Notebook: a nanobody against ErfK/YbiS/YcfS/YnhG

The target is ErfK/YbiS/YcfS/YnhG from Oceaniovalibus guishaninsula, possibly one domain of the full protein. The family is known for L,D-transpeptidases, enzymes that crosslink the bacterial cell wall. The binder is a nanobody. Residues are numbered straight along each chain, not by an antibody scheme.

Target sequence: MSRRDVAVRDDVAPNSIHIFPEYFCIYHITAPGQAREYHVAVGDQGRNLRGMTTIRRKEEWPSWTPTTNMIHREPDKYGPFAGGMAGGPDNPLGARALYLYRGNRDTMYRIHGTPQPWTIGRAVSSGCIRLTNDDIVDLYNATEIGTTVHSYL

Starting design: QVQLVESGGGVVQTGDSLMLSCTVSGHTLRDSAMGWFRQTPRKQREFVAAIDWIFDRTIYGNSVKGRFTVSRDNAKNMVYLRMNSLKPEDTAVYFCAVGPPILLSSHEIEGYNYWGQGTQVTVSS

In silico complex, binder last:
């Protein structure tokens, strides 16, 4: 699915991001009454956050560290990366990542790319919110540190 | 998986009232817009009414404003369309639909991701 510009309510704050996991979509409000719609995959953690956060960190080709549970469940696959995986085409975070905070607290919730673009529009077994690398680059370039993000059920 | 099932359709006389129901399963209505649409065989699908939880608003198509009322019951995960003063022009298949509440297109098909199968309403002269 291609990203597209759509008409939205004009009482939603410009530059805010709105994540609807149940509809597999993100909306970035680009001007009053206008948004860019992105299609996403929703990981098992993609529904763990509700309410408002802010983007406090942005990374190009981010590094990634598997969780302790991932290593324990699949030690041959993830054990070599216990100290972290460098950014690159096989990295689960893909080309870009946006990191969501409440105040000074990292929520661990990420909007990010993926090496698996065929998963877009689906619920997937891992991660938070995935976009294609082309789409996350577009969103990344259009958003700034301090951008508010509203996550819905 | 999300499923929508309309019920309450039937054959009634001009001037009668009827209440349609839409039961939503596999999805909570709390963060959604819900719309009612109708379609006759020879015309485009027409917007009837919409309601959402997040923004607490209702919207009606011009042809039904003042006669139809949309409402919801969050505990039962149901949405209703009360249709009063029915006219032969209201004869159609009625569909319920849900989508994200942010879109201005809540009166258009593109604002909705999940659709029911429809229920027939026939209003005799």
């Amino acid at each position: 699915m291609s990203r597209r510009d759509v008409a939205v309510r004009d009482d939603v704050a410009p530059n805010s991001i709105h994540i609807f996991p149940e509809y597999f979509c993100i909306y970035h409000i680009t001007a009053p009454g206008q948004a860019r719609e992105y299609h996403v995959a929703v990981g098992d953690q993609g529904r763990n956050l509700r309410g408002m956060t802010t983007i406090r960190r942005k990374e190009e080709w981010p590094s990634w560290t598997p969780t302790t549970n991932m290593i324990h469940r699949e030690p041959d696959k993830y054990g070599p990366f216990a100290g972290g995986m460098a950014g690159g085409p096989d990295n689960p975070l893909g080309a870009r990542a946006l990191y969501l905070y409440r105040g000074n607290r990292d929520t661990m919730y990420r909007i990010h790319g993926t090496p698996q673009p065929w998963t877009i529009g689906r619920a997937v077994s891992s991660g938070c919110i995935r976009l294609t690398n082309d789409d996350i680059v577009d969103l990344y370039n259009a958003t700034e540190i301090g951008t508010t993000v509203h996550s819905y059920l | 998986q999300v499923q929508l099932v309309e019920s309450g359709g039937g054959v009634v006389q001009t001037g009668d009232s009827l209440m349609l129901s839409c039961t939503v399963s596999g999805h909570t209505l709390r963060d959604s817009a819900m719309g009612w649409f109708r379609q006759t065989p020879r015309k485009q699908r027409e917007f009837v009414a919409a309601i959402d939880w997040i923004f607490d608003r209702t919207i009606y198509g011009n042809s039904v404003k003042g006669r139809f009322t949309v409402s919801r019951d969050n505990a039962k995960n149901m949405v209703y369309l009360r249709m009063n003063s029915l006219k032969p022009e209201d004869t159609a298949v009625y569909f319920c639909a849900v989508g994200p509440p942010i879109l201005l297109s809540s009166h258009e098909i593109e604002g909705y991701n999940y659709w029911g199968q429809g229920t027939q309403v026939t209003v005799s002269s």

Structures and outcomes here are computed, not measured: each effect on binding is a call drawn from how a structure prediction model scores the interface.

In the modelled complex, the starting design lays its long CDR3 across a mostly greasy patch of the target. Binder I102 sits deepest, against target V8, V12, H18, F20 and Y27, and its backbone pairs with that of R9. Binder L103 rests on V6 and Y27, L104 on A7 and V8, and P100 and P101 on F20, with P100 also reaching Y23 and Y27. CDR1 covers one flank, where H27 and S32 hydrogen-bond to the target's helical E22 and Y23 (S32 to Y23 only) and D31 meets Y152 and L153. CDR2 covers the other, with I54 on Y152, F55 on R9, and R57 close to R9, positive beside positive. Each design below is compared with the parent, the best design so far.

1. Binding is evaluated for S32L/F55Y/L103Y/S105K, which is predicted to hurt binding badly. The parent stays. In the parent, S32 (CDR1) hydrogen-bonds to target Y23, F55 (CDR2) lies on R9, L103 (CDR3) covers V6 and Y27, and S105 (CDR3) has no lasting contact. The model finds no placement of the new version it can trust, so the new contacts can't be read. One plausible factor is that leucine can't replace serine's hydrogen bond, but four swaps arrive together and none can be singled out.

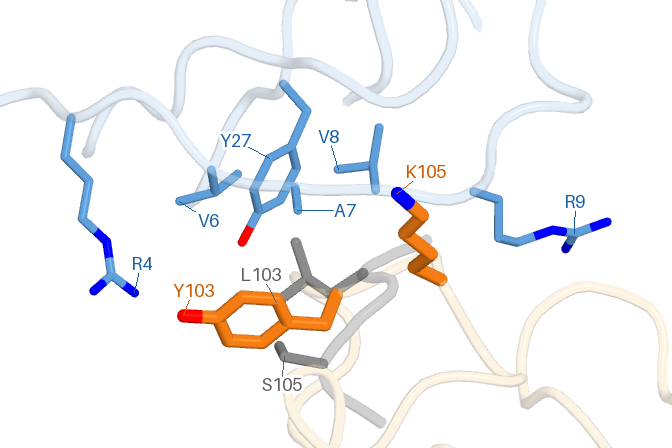
Close-up of L103Y and S105K near target V6, A7 and Y27, with the old side chains gray, the new ones orange and the target's residues blue. The close-ups each come from a single predicted structure, whose polar contacts are dashed; the description keeps to bonds found in a majority of the models.

2. With S32F/I54L/L104Q/N113M, the binder is predicted to bind the target less tightly. The parent is kept. Before the change, S32 bonds to target Y23, I54 (CDR2) rests on Y152, L104 (CDR3) covers A7 and V8 while its backbone pairs with A7, and N113 (CDR3) lies against Y23. Afterwards the predicted placement is too uncertain to compare. Glutamine is polar where leucine met greasy A7 and V8, which may contribute, though the group hides each swap's share.

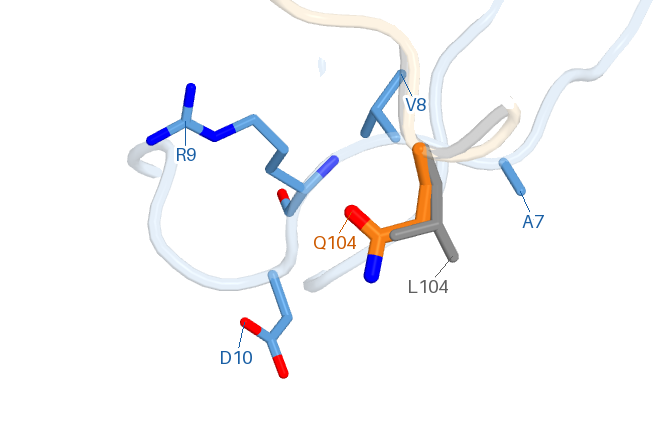
Close-up of L104Q near target A7, V8, R9 and D10.

3. One would expect the I102V variant, compared with the parent, to bind the target far more weakly, going by the prediction. The parent carries on. I102, in the middle of CDR3, is the binder's most buried contact, touching V8, V12, H18, F20 and Y27 of the target. Valine is just as greasy but one carbon smaller, and the model no longer places the binder reliably. The likely reading is that the smaller side chain fills this site less well. This swap is made alone, so the predicted loss belongs to it.

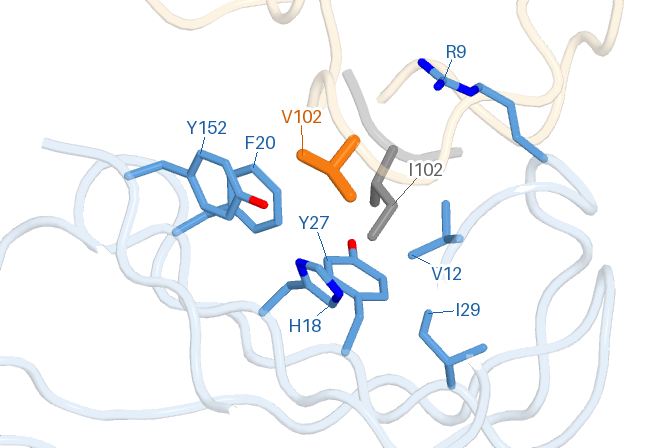
Close-up of I102V near target R9, V12, H18, F20 and Y27.

4. If D52E/F55S/R57S/G99I is made, binding to the target is likely to be much poorer, by prediction. The parent remains. D52 and R57 (both CDR2) sit near target R9, the first only grazing it and the second matching its charge. F55 lies across R9, and G99 (CDR3) just brushes Y23. With no dependable placement of the variant, the new contacts stay unknown. Serine has far less surface than phenylalanine to lay over R9, which may be part of the cost, but the four swaps can't be separated.

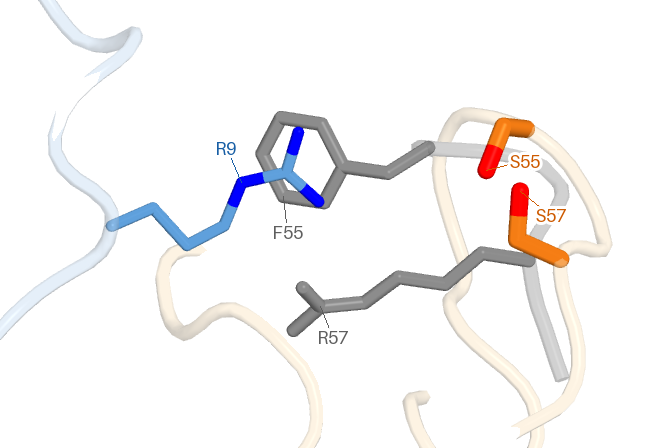
Close-up of F55S and R57S near target R9, with the variant laid onto the earlier design's pose.

5. Against the parent, D31Y is predicted to leave the binder a better binder. It becomes the new parent. D31 (CDR1) touches target Y152 and L153, and its side chain hydrogen-bonds to the backbone of L153. Y31 gives up that bond but still covers both residues. The probable gain is surface: a large aromatic ring suits a tyrosine and a leucine better than a small charged acid does.

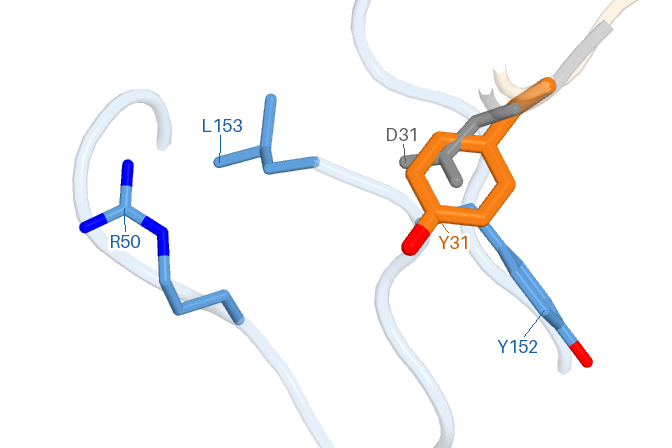
Close-up of D31Y near target R50, Y152 and L153.

6. Binding is evaluated for P100H, which is predicted to hurt binding badly. The parent, now with Y31, stays. H100 (CDR3) touches the same target residues as P100 did: F20, Y23 and Y27. The differences lie around it. D52 gains a salt bridge with R9 and I102 reaches R9, but S32 loses its hydrogen bond to Y23, I102 leaves V8, and N113 leaves Y23. Histidine is bulkier and more polar than proline, so it may disturb its neighbours while keeping its own contacts.

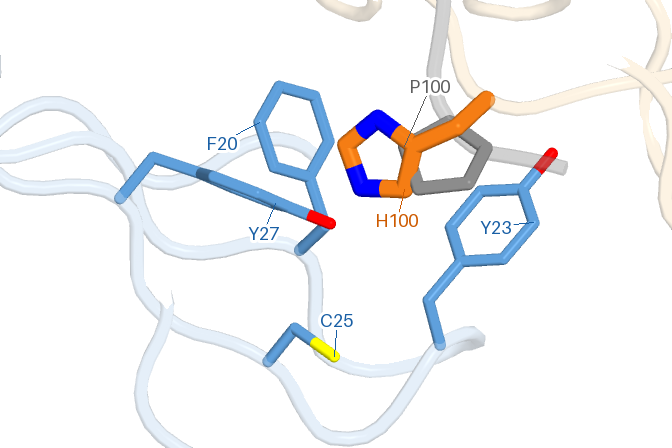
Close-up of P100H near target F20, Y23, C25 and Y27.

7. With R57S, the binder is predicted to bind the target just as tightly. The parent is unchanged. R57 (CDR2) holds its positive charge close to that of target R9, and S57 makes only glancing contact there. Removing like charges might be expected to help. That it doesn't suggests the clash costs little here, or that the long arginine side chain repays it in some other way.

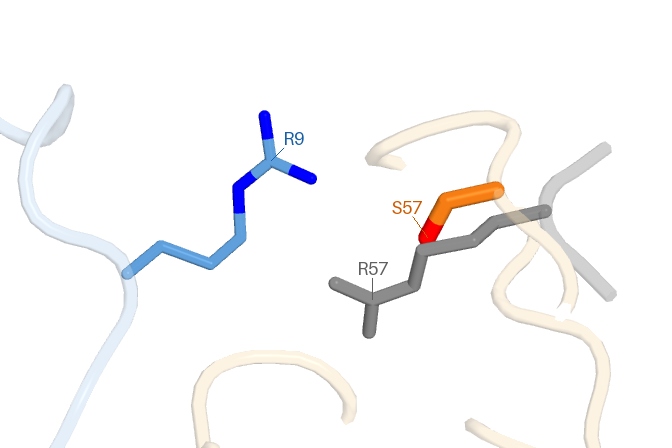
Close-up of R57S near target R9.

8. One would expect the S105N variant, compared with the parent, to bind the target about as tightly, by the model's reckoning. The swap isn't carried forward. Position 105, in CDR3, has no lasting contact with the target as serine or as asparagine. Elsewhere F55 now touches D11 and L104 touches R9, without a predicted benefit. Exchanging one small polar residue for another away from the target probably changes little.

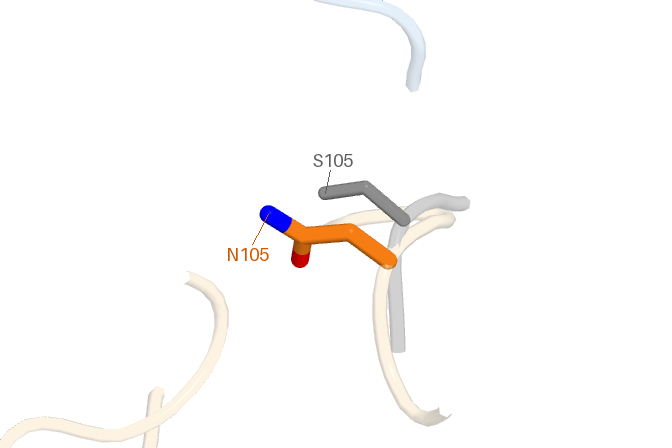
Close-up of S105N, with no target residue close enough to be drawn.

9. If N113S is made, binding to the target is likely to be better, by prediction. S113 joins Y31 in the new parent. Position 113, near the end of CDR3, lies against target Y23 both before and after, so the contacts don't explain the gain. Serine is the smaller residue, and it may simply sit more easily beside the tyrosine ring.

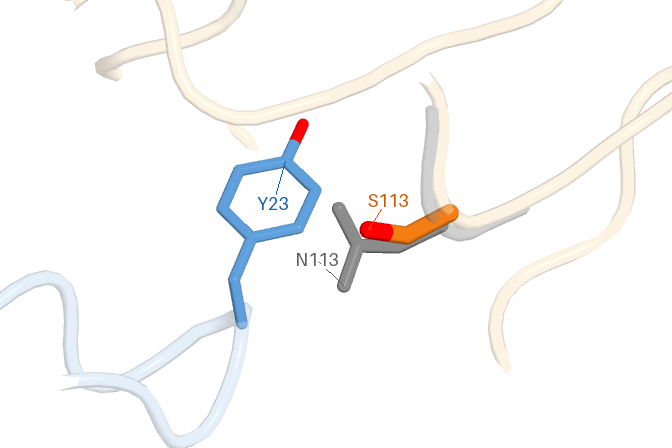
Close-up of N113S near target Y23.

10. Against the parent, L103N is predicted to leave the binder a much poorer binder. The parent holds. L103 (CDR3) lies firmly on target V6 and Y27. N103 only skims a scatter of residues, R4, V6, A7, V8, Y27 and E37, while L104 picks up R9. The likely cause is polarity: asparagine has little to offer the greasy valine and tyrosine that leucine covered.

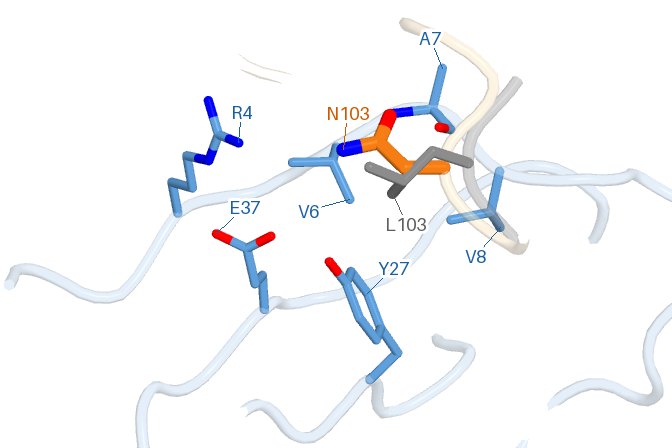
Close-up of L103N near target V6, A7, V8 and Y27.

11. Binding is evaluated for E110D, which is predicted neither to help nor to hurt binding. The parent stays. E110, late in CDR3, lightly touches target R4, and D110 does the same. Both are acids facing a positive residue, so the charge pairing is probably much alike, and the contact is slight either way.

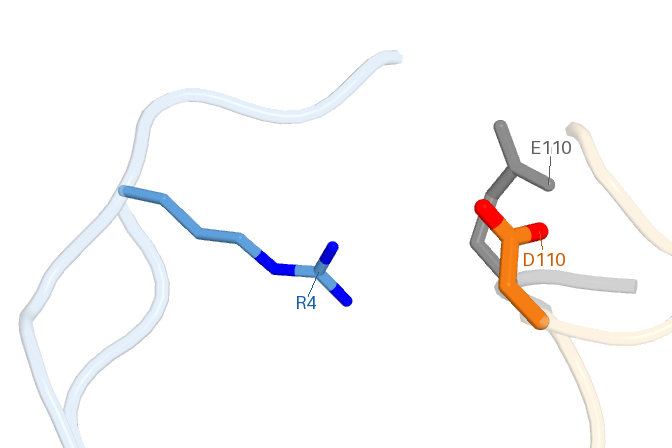
Close-up of E110D near target R4.

12. With T28N/Y31M/R57T/G99M, the binder is predicted to bind the target more tightly. All four swaps enter the new parent. N28 (CDR1) makes a backbone hydrogen bond to target E22, where T28 only grazed it. M31 covers Y152 and L153, as Y31 did. T57 hydrogen-bonds to R9, where R57 lay against it with a matching charge. M99 (CDR3) keeps the backbone hydrogen bond to Y23 that G99 already made. F55 also gains Y152, while L103 loses V6. Trading a like charge for a neutral hydrogen bond at R9 may help, but no single swap can claim the gain.

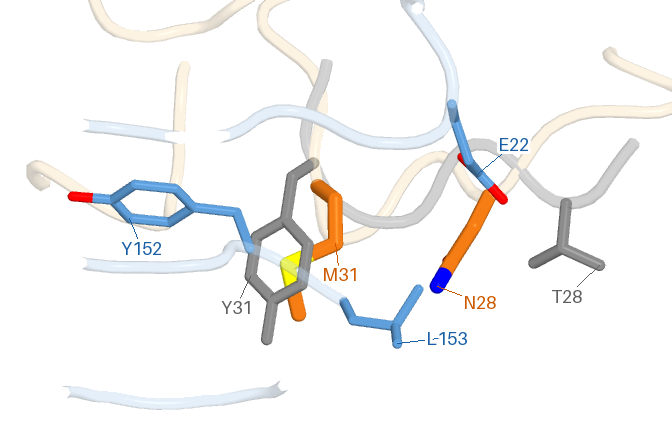
Close-up of Y31M and T28N near target E22, Y152 and L153.

13. One would expect the S32A/I54E/T57E/Y114F variant, compared with the parent, to bind the target far more weakly, according to the prediction. The parent is kept. A32 loses the hydrogen bond to target Y23, E54 loses Y152, and E57 loses R9 despite its opposite charge. F114 (CDR3) still lies on Y23, as Y114 did. The whole binder shifts: L29 moves onto E22 and Y23 and the backbone of R30 bonds to Y23, while H27 gives up its contacts with both. A charged glutamate is probably a poor stand-in for isoleucine against Y152, though the swaps can't be told apart.

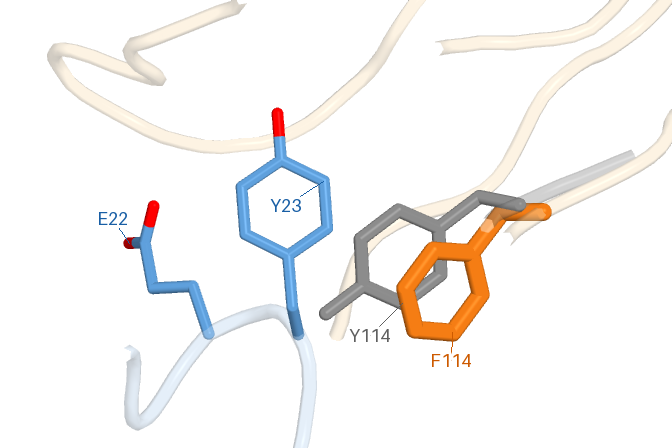
Close-up of Y114F near target E22 and Y23, with the old binder laid onto the new pose.

14. If L104T is made, binding to the target is likely to be much poorer, by prediction. The parent remains. In this parent L104 (CDR3) only grazes target R9, yet T104 settles against both V8 and R9. H27 gains a bond to E22, L103 regains V6, and the side chain of Y114 bonds to the backbone of E22. Against that, CDR2 loosens: I54 and F55 leave Y152, and T57 loses its bond to R9. Threonine is smaller and more polar than leucine, which may unsettle the loop, but the local contacts alone don't account for so large a drop.

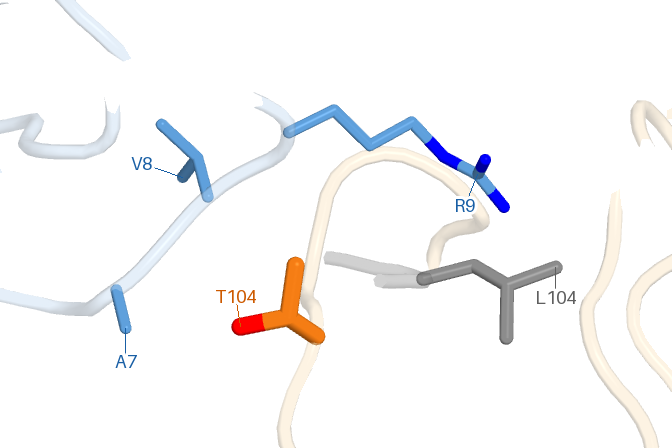
Close-up of L104T near target A7, V8 and R9.

15. Against the parent, I54L/V98I/P100Y/E108D is predicted to leave the binder a much poorer binder. The parent carries on. I54 rests on target Y152, V98 (CDR3) on Y23, and P100 on F20, Y23 and Y27, while E108 (CDR3) scarcely meets A7. The model gives no reliable placement for the variant, so what replaces these contacts is unknown. Tyrosine is much larger than proline and may not fit that crowded spot, but the blame can't be assigned within the group.

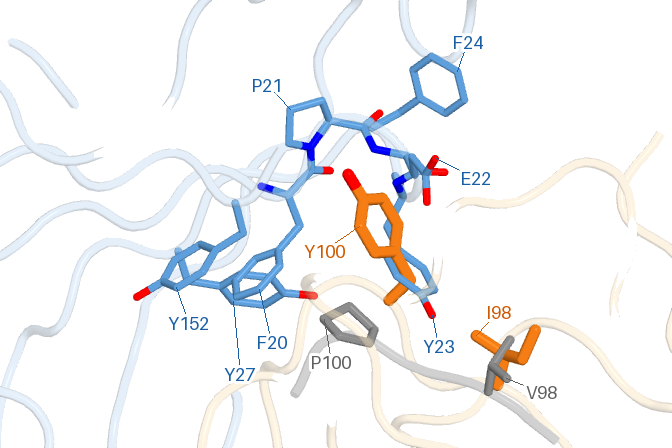
Close-up of P100Y and V98I near target F20, Y23, Y27 and Y152, with the variant laid onto the earlier design's pose.

16. Binding is evaluated for N28T/M31N/F55G/T57S, which is predicted neither to help nor to hurt binding. The parent stays. T28 keeps the backbone hydrogen bond to target E22 and adds one from its side chain. N31 still touches Y152 and bonds to its backbone, but leaves L153. G55 loses R9 and Y152, and S57 loses its bond to R9. Elsewhere W53 reaches Y152, L103 regains V6 and L104 pairs backbone to backbone with A7, while I54 leaves Y152 and P100 leaves F20. The new contacts probably offset the lost ones.

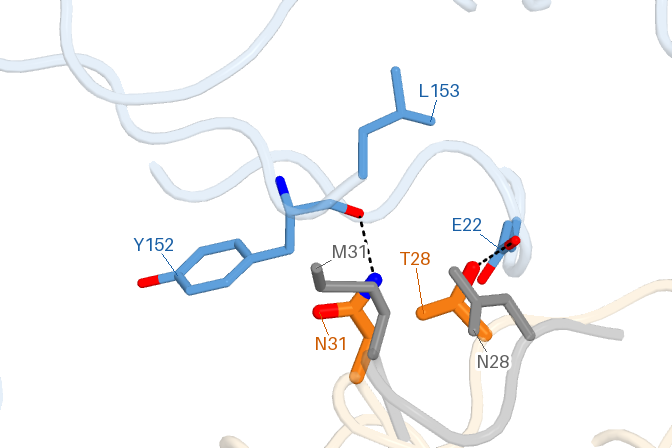
Close-up of M31N and N28T near target E22, Y152 and L153.

The best design overall is design 12, which carries T28N, D31M, R57T, G99M and N113S relative to the start and is predicted to bind far more tightly than it.

Final design: QVQLVESGGGVVQTGDSLMLSCTVSGHNLRMSAMGWFRQTPRKQREFVAAIDWIFDTTIYGNSVKGRFTVSRDNAKNMVYLRMNSLKPEDTAVYFCAVMPPILLSSHEIEGYSYWGQGTQVTVSS

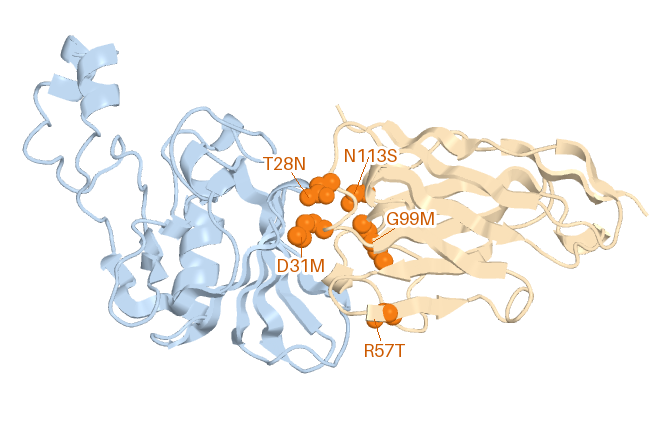
The whole final complex, with the target pale blue, the binder pale orange, and the side chains that differ from the start shown as orange spheres.

What this target wants, as far as the predictions favor anything, is a greasy CDR3 held in place by polar contacts at its edges. The firmest lessons come from swaps made alone. Position 102 wants isoleucine, since even valine is predicted to cost a great deal against V8, V12, H18, F20 and Y27. Position 103 wants leucine over V6 and Y27, not polar asparagine. Position 104 also favors leucine over threonine, though its contacts don't fully show why. Position 100 favors proline over histidine beside F20, Y23 and Y27. At 113, next to Y23, small serine is favored over asparagine.

In CDR1, position 31 favors tyrosine over aspartate against Y152 and L153. Methionine also does well there, but only in company, and asparagine appears in a group that breaks even. Serine at 32 looks worth keeping for its bond to Y23, because leucine, phenylalanine and alanine all appear in losing groups, though never alone. At 28, asparagine and threonine can both bond to E22 through the backbone.

CDR2 is less settled. Isoleucine at 54 is the cautious choice against Y152, as leucine and glutamate have come only in losing groups. Position 57, facing R9, accepts serine in place of arginine, and threonine belongs to the best design. Phenylalanine at 55 touches R9 and Y152, but glycine appears in a group that holds even, so its worth is unclear. Positions 105 and 110 tolerate close substitutes and offer little to gain. The main things to avoid are polar or undersized residues at the buried CDR3 positions, and bulkier ones in place of P100.